# Editing a minibinder against bleomycin resistance protein

The target is the bleomycin resistance protein from Rhodobacterales.

Target sequence: MAPISFLETAPIFRSYDEAKARDFYIDWLGFEVSFEHRFAPELPLYMGVQRAGFVLHLSEHHGDATPGSTAFVRMTGIEDFHDEILARPNRNNRPGLDRMPWGLQVEVTDPFGNRIRFCE

Starting binder: DKELEYFLARQALRNYIRMARNGELGSEDVRKEIDLFIKFAEKLLKEMDPKDENAISIRKLFKELKKAIKEYEKQ

Computed backbone of the complex, before any changes:
Amino acid sequence: MAPISFLETAPIFRSYDEAKARDFYIDWLGFEVSFEHRFAPELPLYMGVQRAGFVLHLSEHHGDATPGSTAFVRMTGIEDFHDEILARPNRNNRPGLDRMPWGLQVEVTDPFGNRIRFCE
Amino acid sequence: DKELEYFLARQALRNYIRMARNGELGSEDVRKEIDLFIKFAEKLLKEMDPKDENAISIRKLFKELKKAIKEYEKQ
Repeated sequence: MAPISFLETAPIFRSYDEAKARDFYIDWLGFEVSFEHRFAPELPLYMGVQRAGFVLHLSEHHGDATPGSTAFVRMTGIEDFHDEILARPNRNNRPGLDRMPWGLQVEVTDPFGNRIRFCE
Repeated sequence: DKELEYFLARQALRNYIRMARNGELGSEDVRKEIDLFIKFAEKLLKEMDPKDENAISIRKLFKELKKAIKEYEKQ
């Protein structure tokens, strides 16, 4: 009997708009698309994105996820990451680099109300 | 990729079953999405080999979805 092992974790965030999701996750945060799928052209998009081991799914399907979800992501290189995203335009996000009791933190909010707390 | 599509079809079916059972079918947008998905699922099952394990599992969930929608509509 093999020991229990958890391999990859992929939170599912609610998405309402493909173009807004791409602008935020791909163009601003620098994620890459792992896969994308629609059952037919008129049906909702389900998209996998990832960057440097952080995997996320974005679902336009009703009920797949509740809007306003938050993920906490432990990382390294947060000062360089903060510099990188501030150098790219984003009208709705101007995150600070904040010292918290648990480390340096950058919090971003996507167009749908989901948040990611990157922390080193 | 057909294996990804089958996986996502089962995921969508389970999600819609849960929504129906929880009374979450009141929105026109939700109903339209599910109705469109049902048409897709009927087409998918018609094209698959009925003895395929994927077809068996998807058909079972599809029957469960139709039952859940019917029960919702009785309330």

Every structure and outcome here is computed, with effects judged by how a prediction model scores the interface and nothing measured in a lab.

## Around the target's Phe39

What does L8F + F37Y do to the starting binder? It brings a large predicted loss. In the binder, Leu8 rests against the target's His37, Phe39 and Tyr46, whereas Phe8 trades Phe39 for Phe35. Tyr37 keeps its predecessor's contact with target Phe39 and adds Leu43 and His61. Hydrogen bonds from binder Glu5 and Gln11 to target His37 and Tyr46 disappear, suggesting that the added bulk displaces the first helix. The start remains the working design.

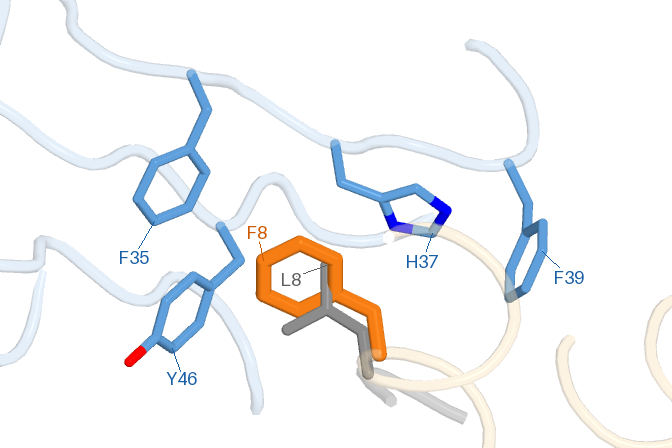
L8F, with the old side chain gray, the new one orange and target Phe35, His37, Phe39 and Tyr46 blue. In every panel, a dashed line is a polar contact in that particular model; the discussion ignores those that don't recur across predictions.

How does A12I + A41V fare? The modelled interface improves, and both edits enter the working design. Binder Ala12 touched only target Phe39, while Ile12 also reaches His61, perhaps filling spare room. Binder Gln11 and Asn15 gain hydrogen bonds to target Asp64, the latter to its backbone. Position 41 has no lasting target contact before or after, though an indirect contribution is possible.

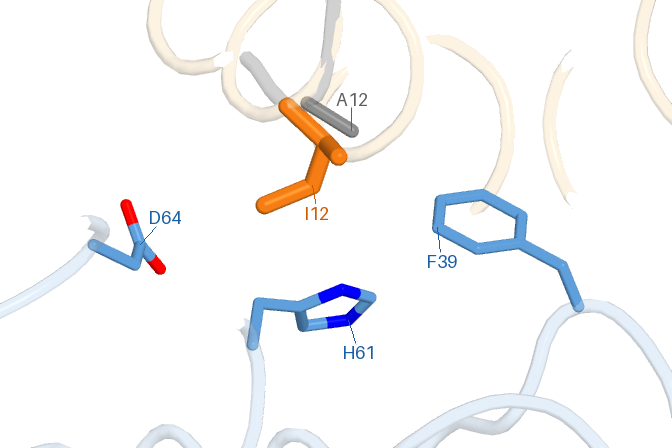
A12I beside target Phe39, His61 and Asp64.

What follows from A9W + N15H? The design ranks far lower and is dropped. Binder Trp9 meets target Phe39 as alanine did, and His15 keeps asparagine's hydrogen bonds to the target backbone at His62 and Asp64. The second helix gains contacts, but binder Glu5 loses target His37 and Phe39, and Gln11 loses its bond to Asp64. A bulky tryptophan may prop the first helix away.

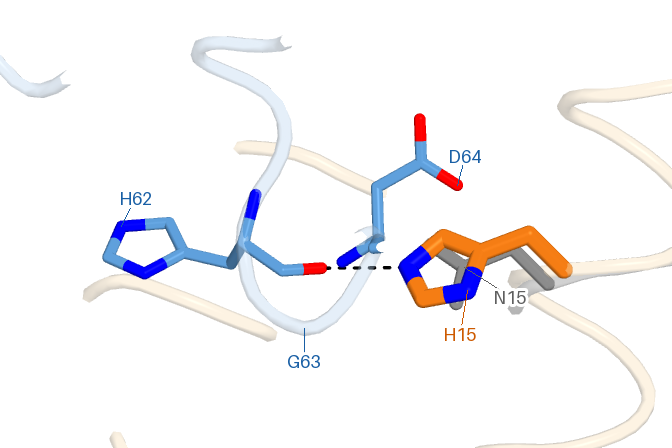
N15H with target His62, Gly63 and Asp64.

What happens with L36A + F37R in the second helix? Predicted affinity is far lower, so the working design stands. Binder Leu36 lay against target Glu42 and Leu43, and Phe37 against target Phe39. The edited binder cannot be placed reliably, leaving its contacts unknown. Shortening one hydrophobic side chain and putting a charge in place of the other plausibly spoils the fit to this largely oily patch.

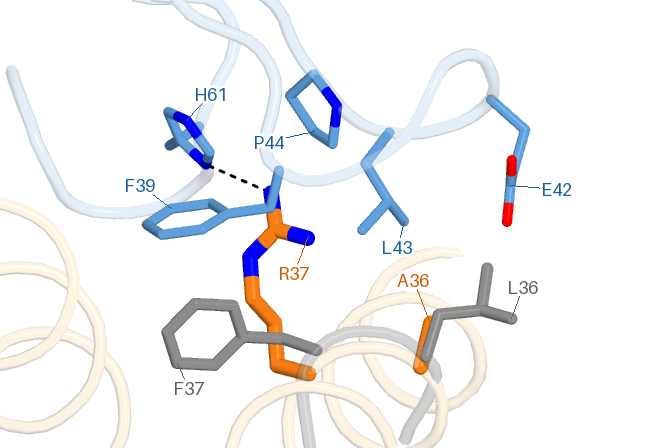
L36A + F37R near target Phe39, Glu42, Leu43, Pro44 and His61.

## Along the target loop from His61 to Asp64

Does Q11H + I12Q change the ranking? It stays about level, and the pair is not adopted. At binder position 11, histidine keeps the hydrogen bond to target Asp64 and leans against it, but gives up Tyr46. Binder Gln12 retains isoleucine's contacts with target Phe39 and His61 and adds a bond to Asp64. These exchanges may offset one another, or each may matter little.

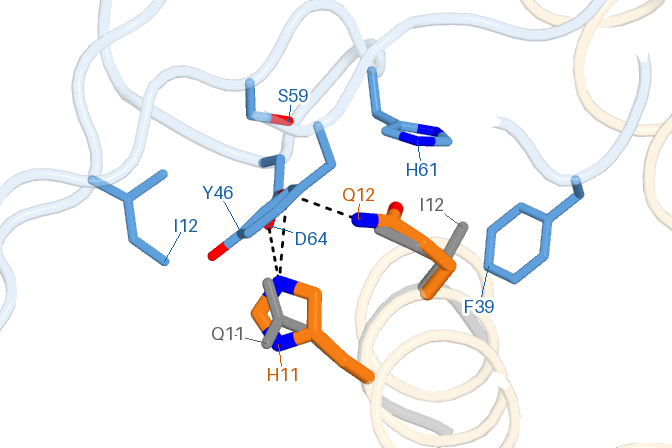
Q11H + I12Q among the target's Ile12, Phe39, Tyr46, Ser59, His61 and Asp64.

Where does N15V + M19V + F40A land? It is superior by the score and becomes the working design. Binder Val15 gives up asparagine's bonds to the target backbone yet still sits against Gly63 and Asp64. Val19 keeps target His62 but not Gly63, and Ala40 still touches target Phe39. Binder Glu24 gains a hydrogen bond to target His62, while Glu33 keeps only its bond to that residue's backbone. Compact side chains may let the helices settle more comfortably, but no single edit can take the credit.

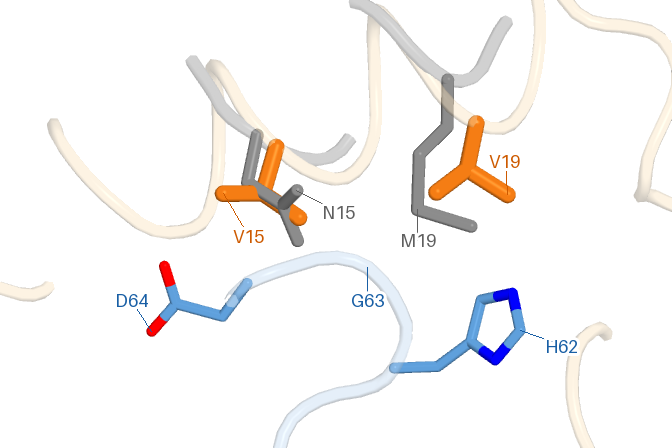
N15V + M19V facing target His62, Gly63 and Asp64.

What is the effect of A9M + V19Q? The result is a predicted loss, and neither edit is kept. Binder positions 9 and 19 still touch target Phe39 and His62, respectively. However, the hydrogen bonds from binder Glu5 to target His37 and from Glu24 to target His62 vanish. Both rounds that enlarge Ala9 lose that Glu5 bond, hinting that space there is tight.

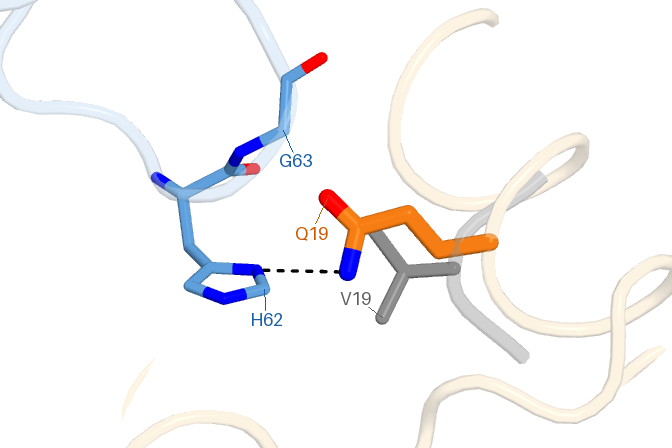
V19Q next to target His62 and Gly63.

How does the interface respond to I12H + Y16Q? It deteriorates sharply in the model, and the pair is discarded. Binder Ile12, which now touches only target His61, gives way to a histidine that also meets Phe39. Tyr16's hydrogen bond to target His61 is replaced by one from Gln16 to the His62 backbone. Binder Gln11 loses its bond to target Asp64, and Glu5 leaves Phe39. Either edit could be upsetting the fit around His61.

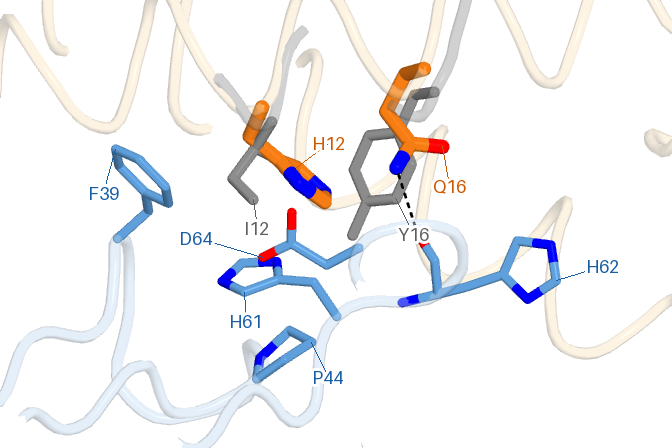
I12H + Y16Q with target Phe39, Pro44, His61, His62 and Asp64.

And what of I12H + V19S? This pair is far inferior by the score and is set aside. Binder His12 keeps target His61, adds Tyr46 and bonds to Asp64, while Gln11 and Val15 lose their hold on Asp64. Ser19 only grazes target His62, where valine made steady contact, and Glu24's bond to His62 goes. Two large losses now share I12H, suggesting that its rigid ring fits poorly, although it is never tested alone.

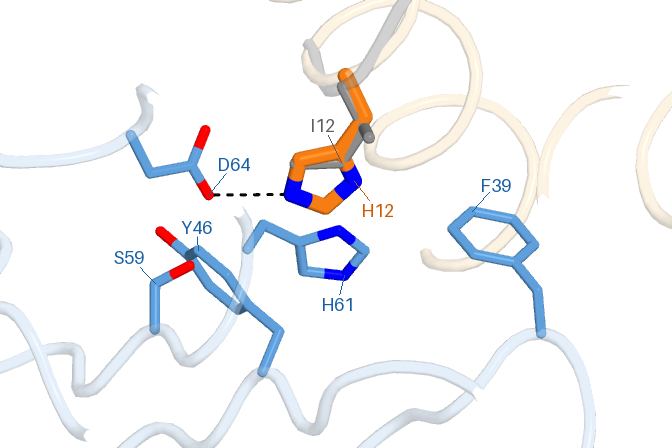
I12H amid target Phe39, Tyr46, Ser59, His61 and Asp64.

What comes of I12R + V15T + E53P? Predicted affinity is lower, leaving the working design unchanged. Binder Arg12 adds contact with target Phe39, a hydrogen bond to His61 and a salt bridge to Asp64. Thr15 stays against target Gly63 and bonds to Asp64, which valine simply touched. Yet binder Glu5 loses target His37 and Phe39, so the new polar links may come at the expense of seating elsewhere. Position 53 stays off the target, though proline could affect the third helix.

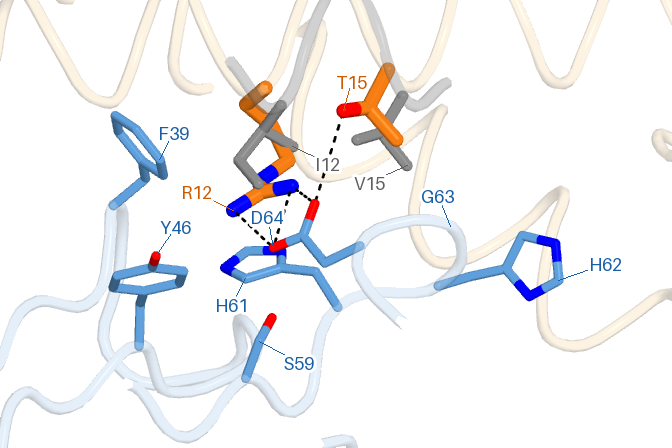
I12R + V15T alongside target Phe39, Tyr46, Ser59, His61, His62, Gly63 and Asp64.

How does Q11V + V15Y compare? It ranks far lower and is not retained. Binder Gln11 had bonded to target Tyr46 and Asp64, and Val15 had nestled against Gly63 and Asp64. No dependable arrangement emerges for the edited complex, so only chemistry can suggest a reason: valine's side chain cannot form those hydrogen bonds, and tyrosine may be too large beside the loop.

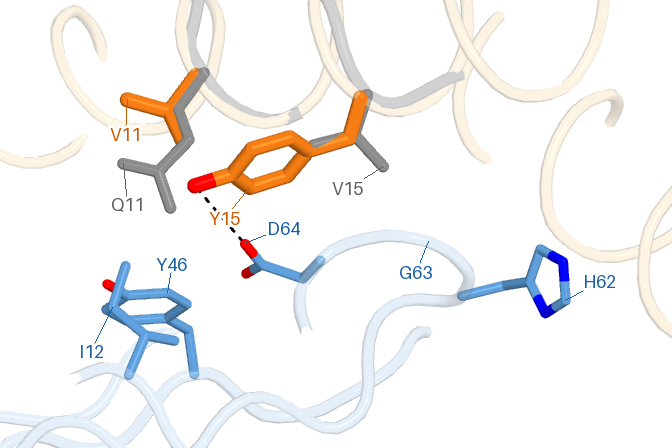
Q11V + V15Y near the target's Ile12, Tyr46, His62, Gly63 and Asp64.

## The target's strands and neighbouring loops

What does the model make of L8P + F37L? It predicts a large loss, and both edits are dropped. Binder Pro8 touches target Phe35 and His37, giving up leucine's contacts with Phe39 and Tyr46. Leu37 still meets target Phe39, but Glu5 comes away from His37 and Phe39. Proline lacks the backbone hydrogen-bond donor that a helix relies on, so distortion of the first helix is a likely contributor.

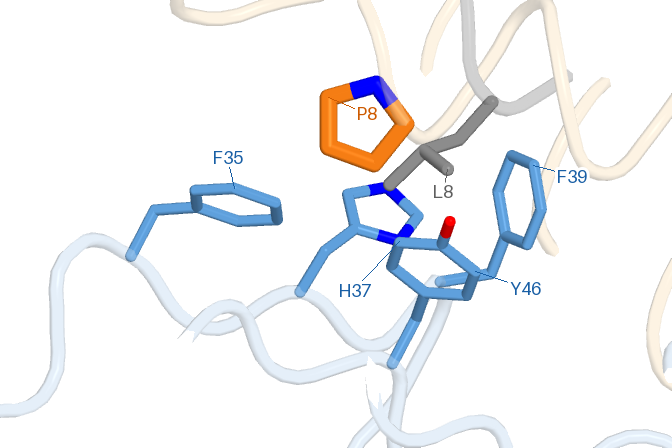
L8P opposite target Phe35, His37, Phe39 and Tyr46.

Where does L4M + E24K + E33V rank? Far lower than the working design, which stays in place. Binder Met4 touches target Phe35 as leucine did. Lys24 merely brushes target His62, to which glutamate had bonded, and Val33 keeps target Pro44 but loses the bond to the His62 backbone. Losing both links to His62 may explain the result, though the three edits cannot be separated.

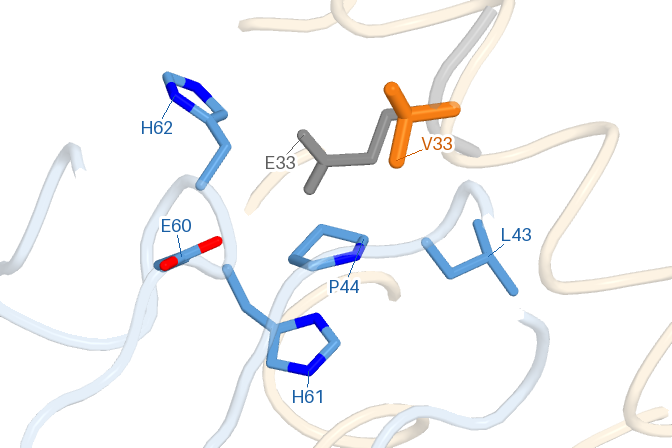
E33V beside target Leu43, Pro44, Glu60, His61 and His62.

What does Q11H + K63N bring? It gives a predicted gain, and both edits join the working design. Binder His11 surrenders glutamine's bond to target Tyr46, but keeps the one to Asp64 and also lies against that residue. Position 63 of the binder has no stable target contact either way. Q11H left the ranking level when paired with I12Q, so its value may depend on its neighbours, or K63N may help indirectly.

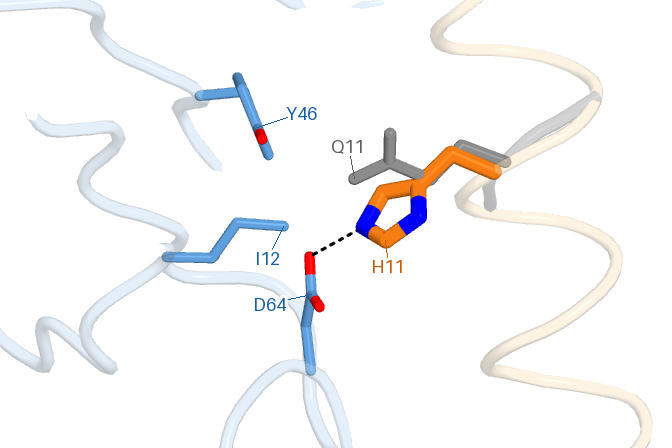
Q11H with the target's Ile12, Tyr46 and Asp64.

## Behind and around the binding face

How do things change with L13S + K60R? The design is far inferior by the score and goes no further. Neither binder position holds a contact with the target before or after, so the contacts do not explain the result. One possibility is that Leu13 supports the binder's own fold in a way that small, polar serine cannot.

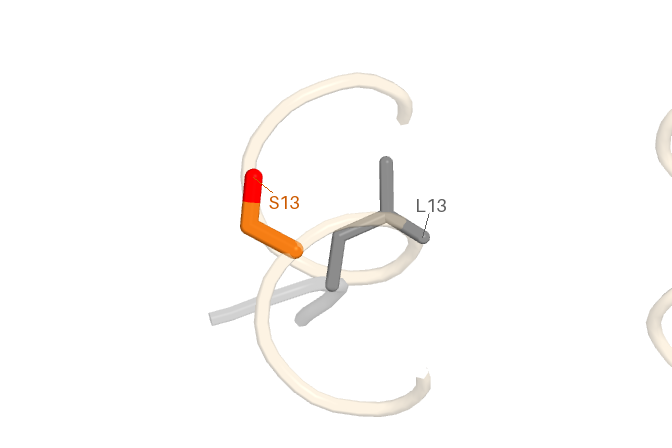
L13S, with no target residue near enough to draw.

What results from Y16F + E24D + A40M? The modelled interface deteriorates, and the edits are left out. Lacking tyrosine's hydroxyl, binder Phe16 loses the bond to target His61 and only skims His62. Glu24's contact with target His62 is already faint, and Asp24 has no steady one. Met40 extends beyond target Phe39 to the target's Ala40 and Leu43. Binder Glu33 gains bonds to target His61 and His62, but Glu5 loses its bond to His37 and Val19 leaves His62. The added contacts apparently do not compensate.

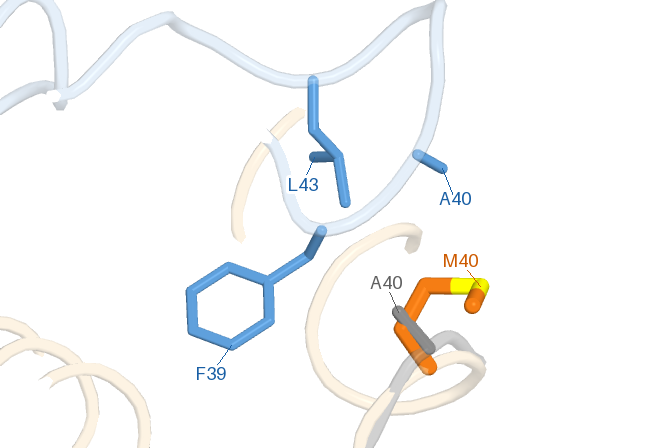
A40M against the target's Phe39, Ala40 and Leu43.

## The whole interface

The best design carries Q11H + A12I + N15V + M19V + F40A + A41V + K63N. It ranks far higher than the start, and its interface is predicted with confidence.

Final binder: DKELEYFLARHILRVYIRVARNGELGSEDVRKEIDLFIKAVEKLLKEMDPKDENAISIRKLFNELKKAIKEYEKQ

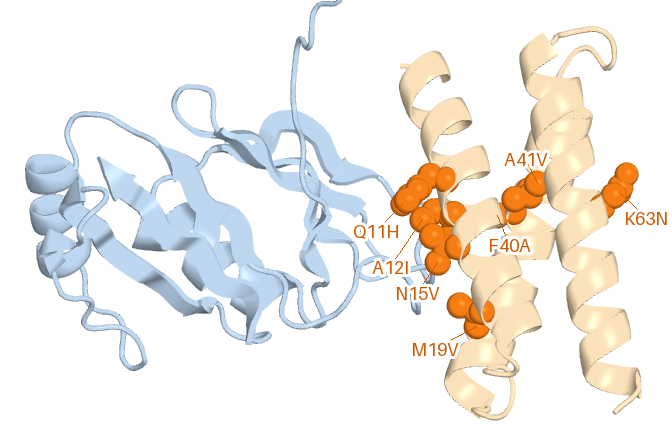
The final complex, with the target pale blue, the binder pale orange and side chains that differ from the start as orange spheres.

The predictions favor hydrophobic cover for the target's Phe39 and its surroundings. Binder Leu8 spans target His37, Phe39 and Tyr46, Leu4 meets Phe35, and Leu36 and Phe37 cover Leu43, with Phe37 also on Phe39. Small alanines at binder positions 9 and 40 complete this patch, beside a hydrogen bond from Glu5 to target His37.

Along the target loop from His61 to Asp64, they favor compact, branched side chains at binder positions 12, 15 and 19, although glutamine appears tolerated at 12. Binder Val30 also rests on target His62. The preferred hydrogen bonds run from binder His11 to target Asp64, from Tyr16 to His61, and from Glu33 to the His62 backbone.

Because the edits come in groups, the cautions are inferences. In the binder, the predictions disfavor phenylalanine or proline at 8, bulk at 9, histidine or arginine at 12, rings at 15, and replacing Leu13, Tyr16, Glu33 or Phe37. They tend to favor side chains that keep both target patches engaged over ones that add contacts in one place while loosening another.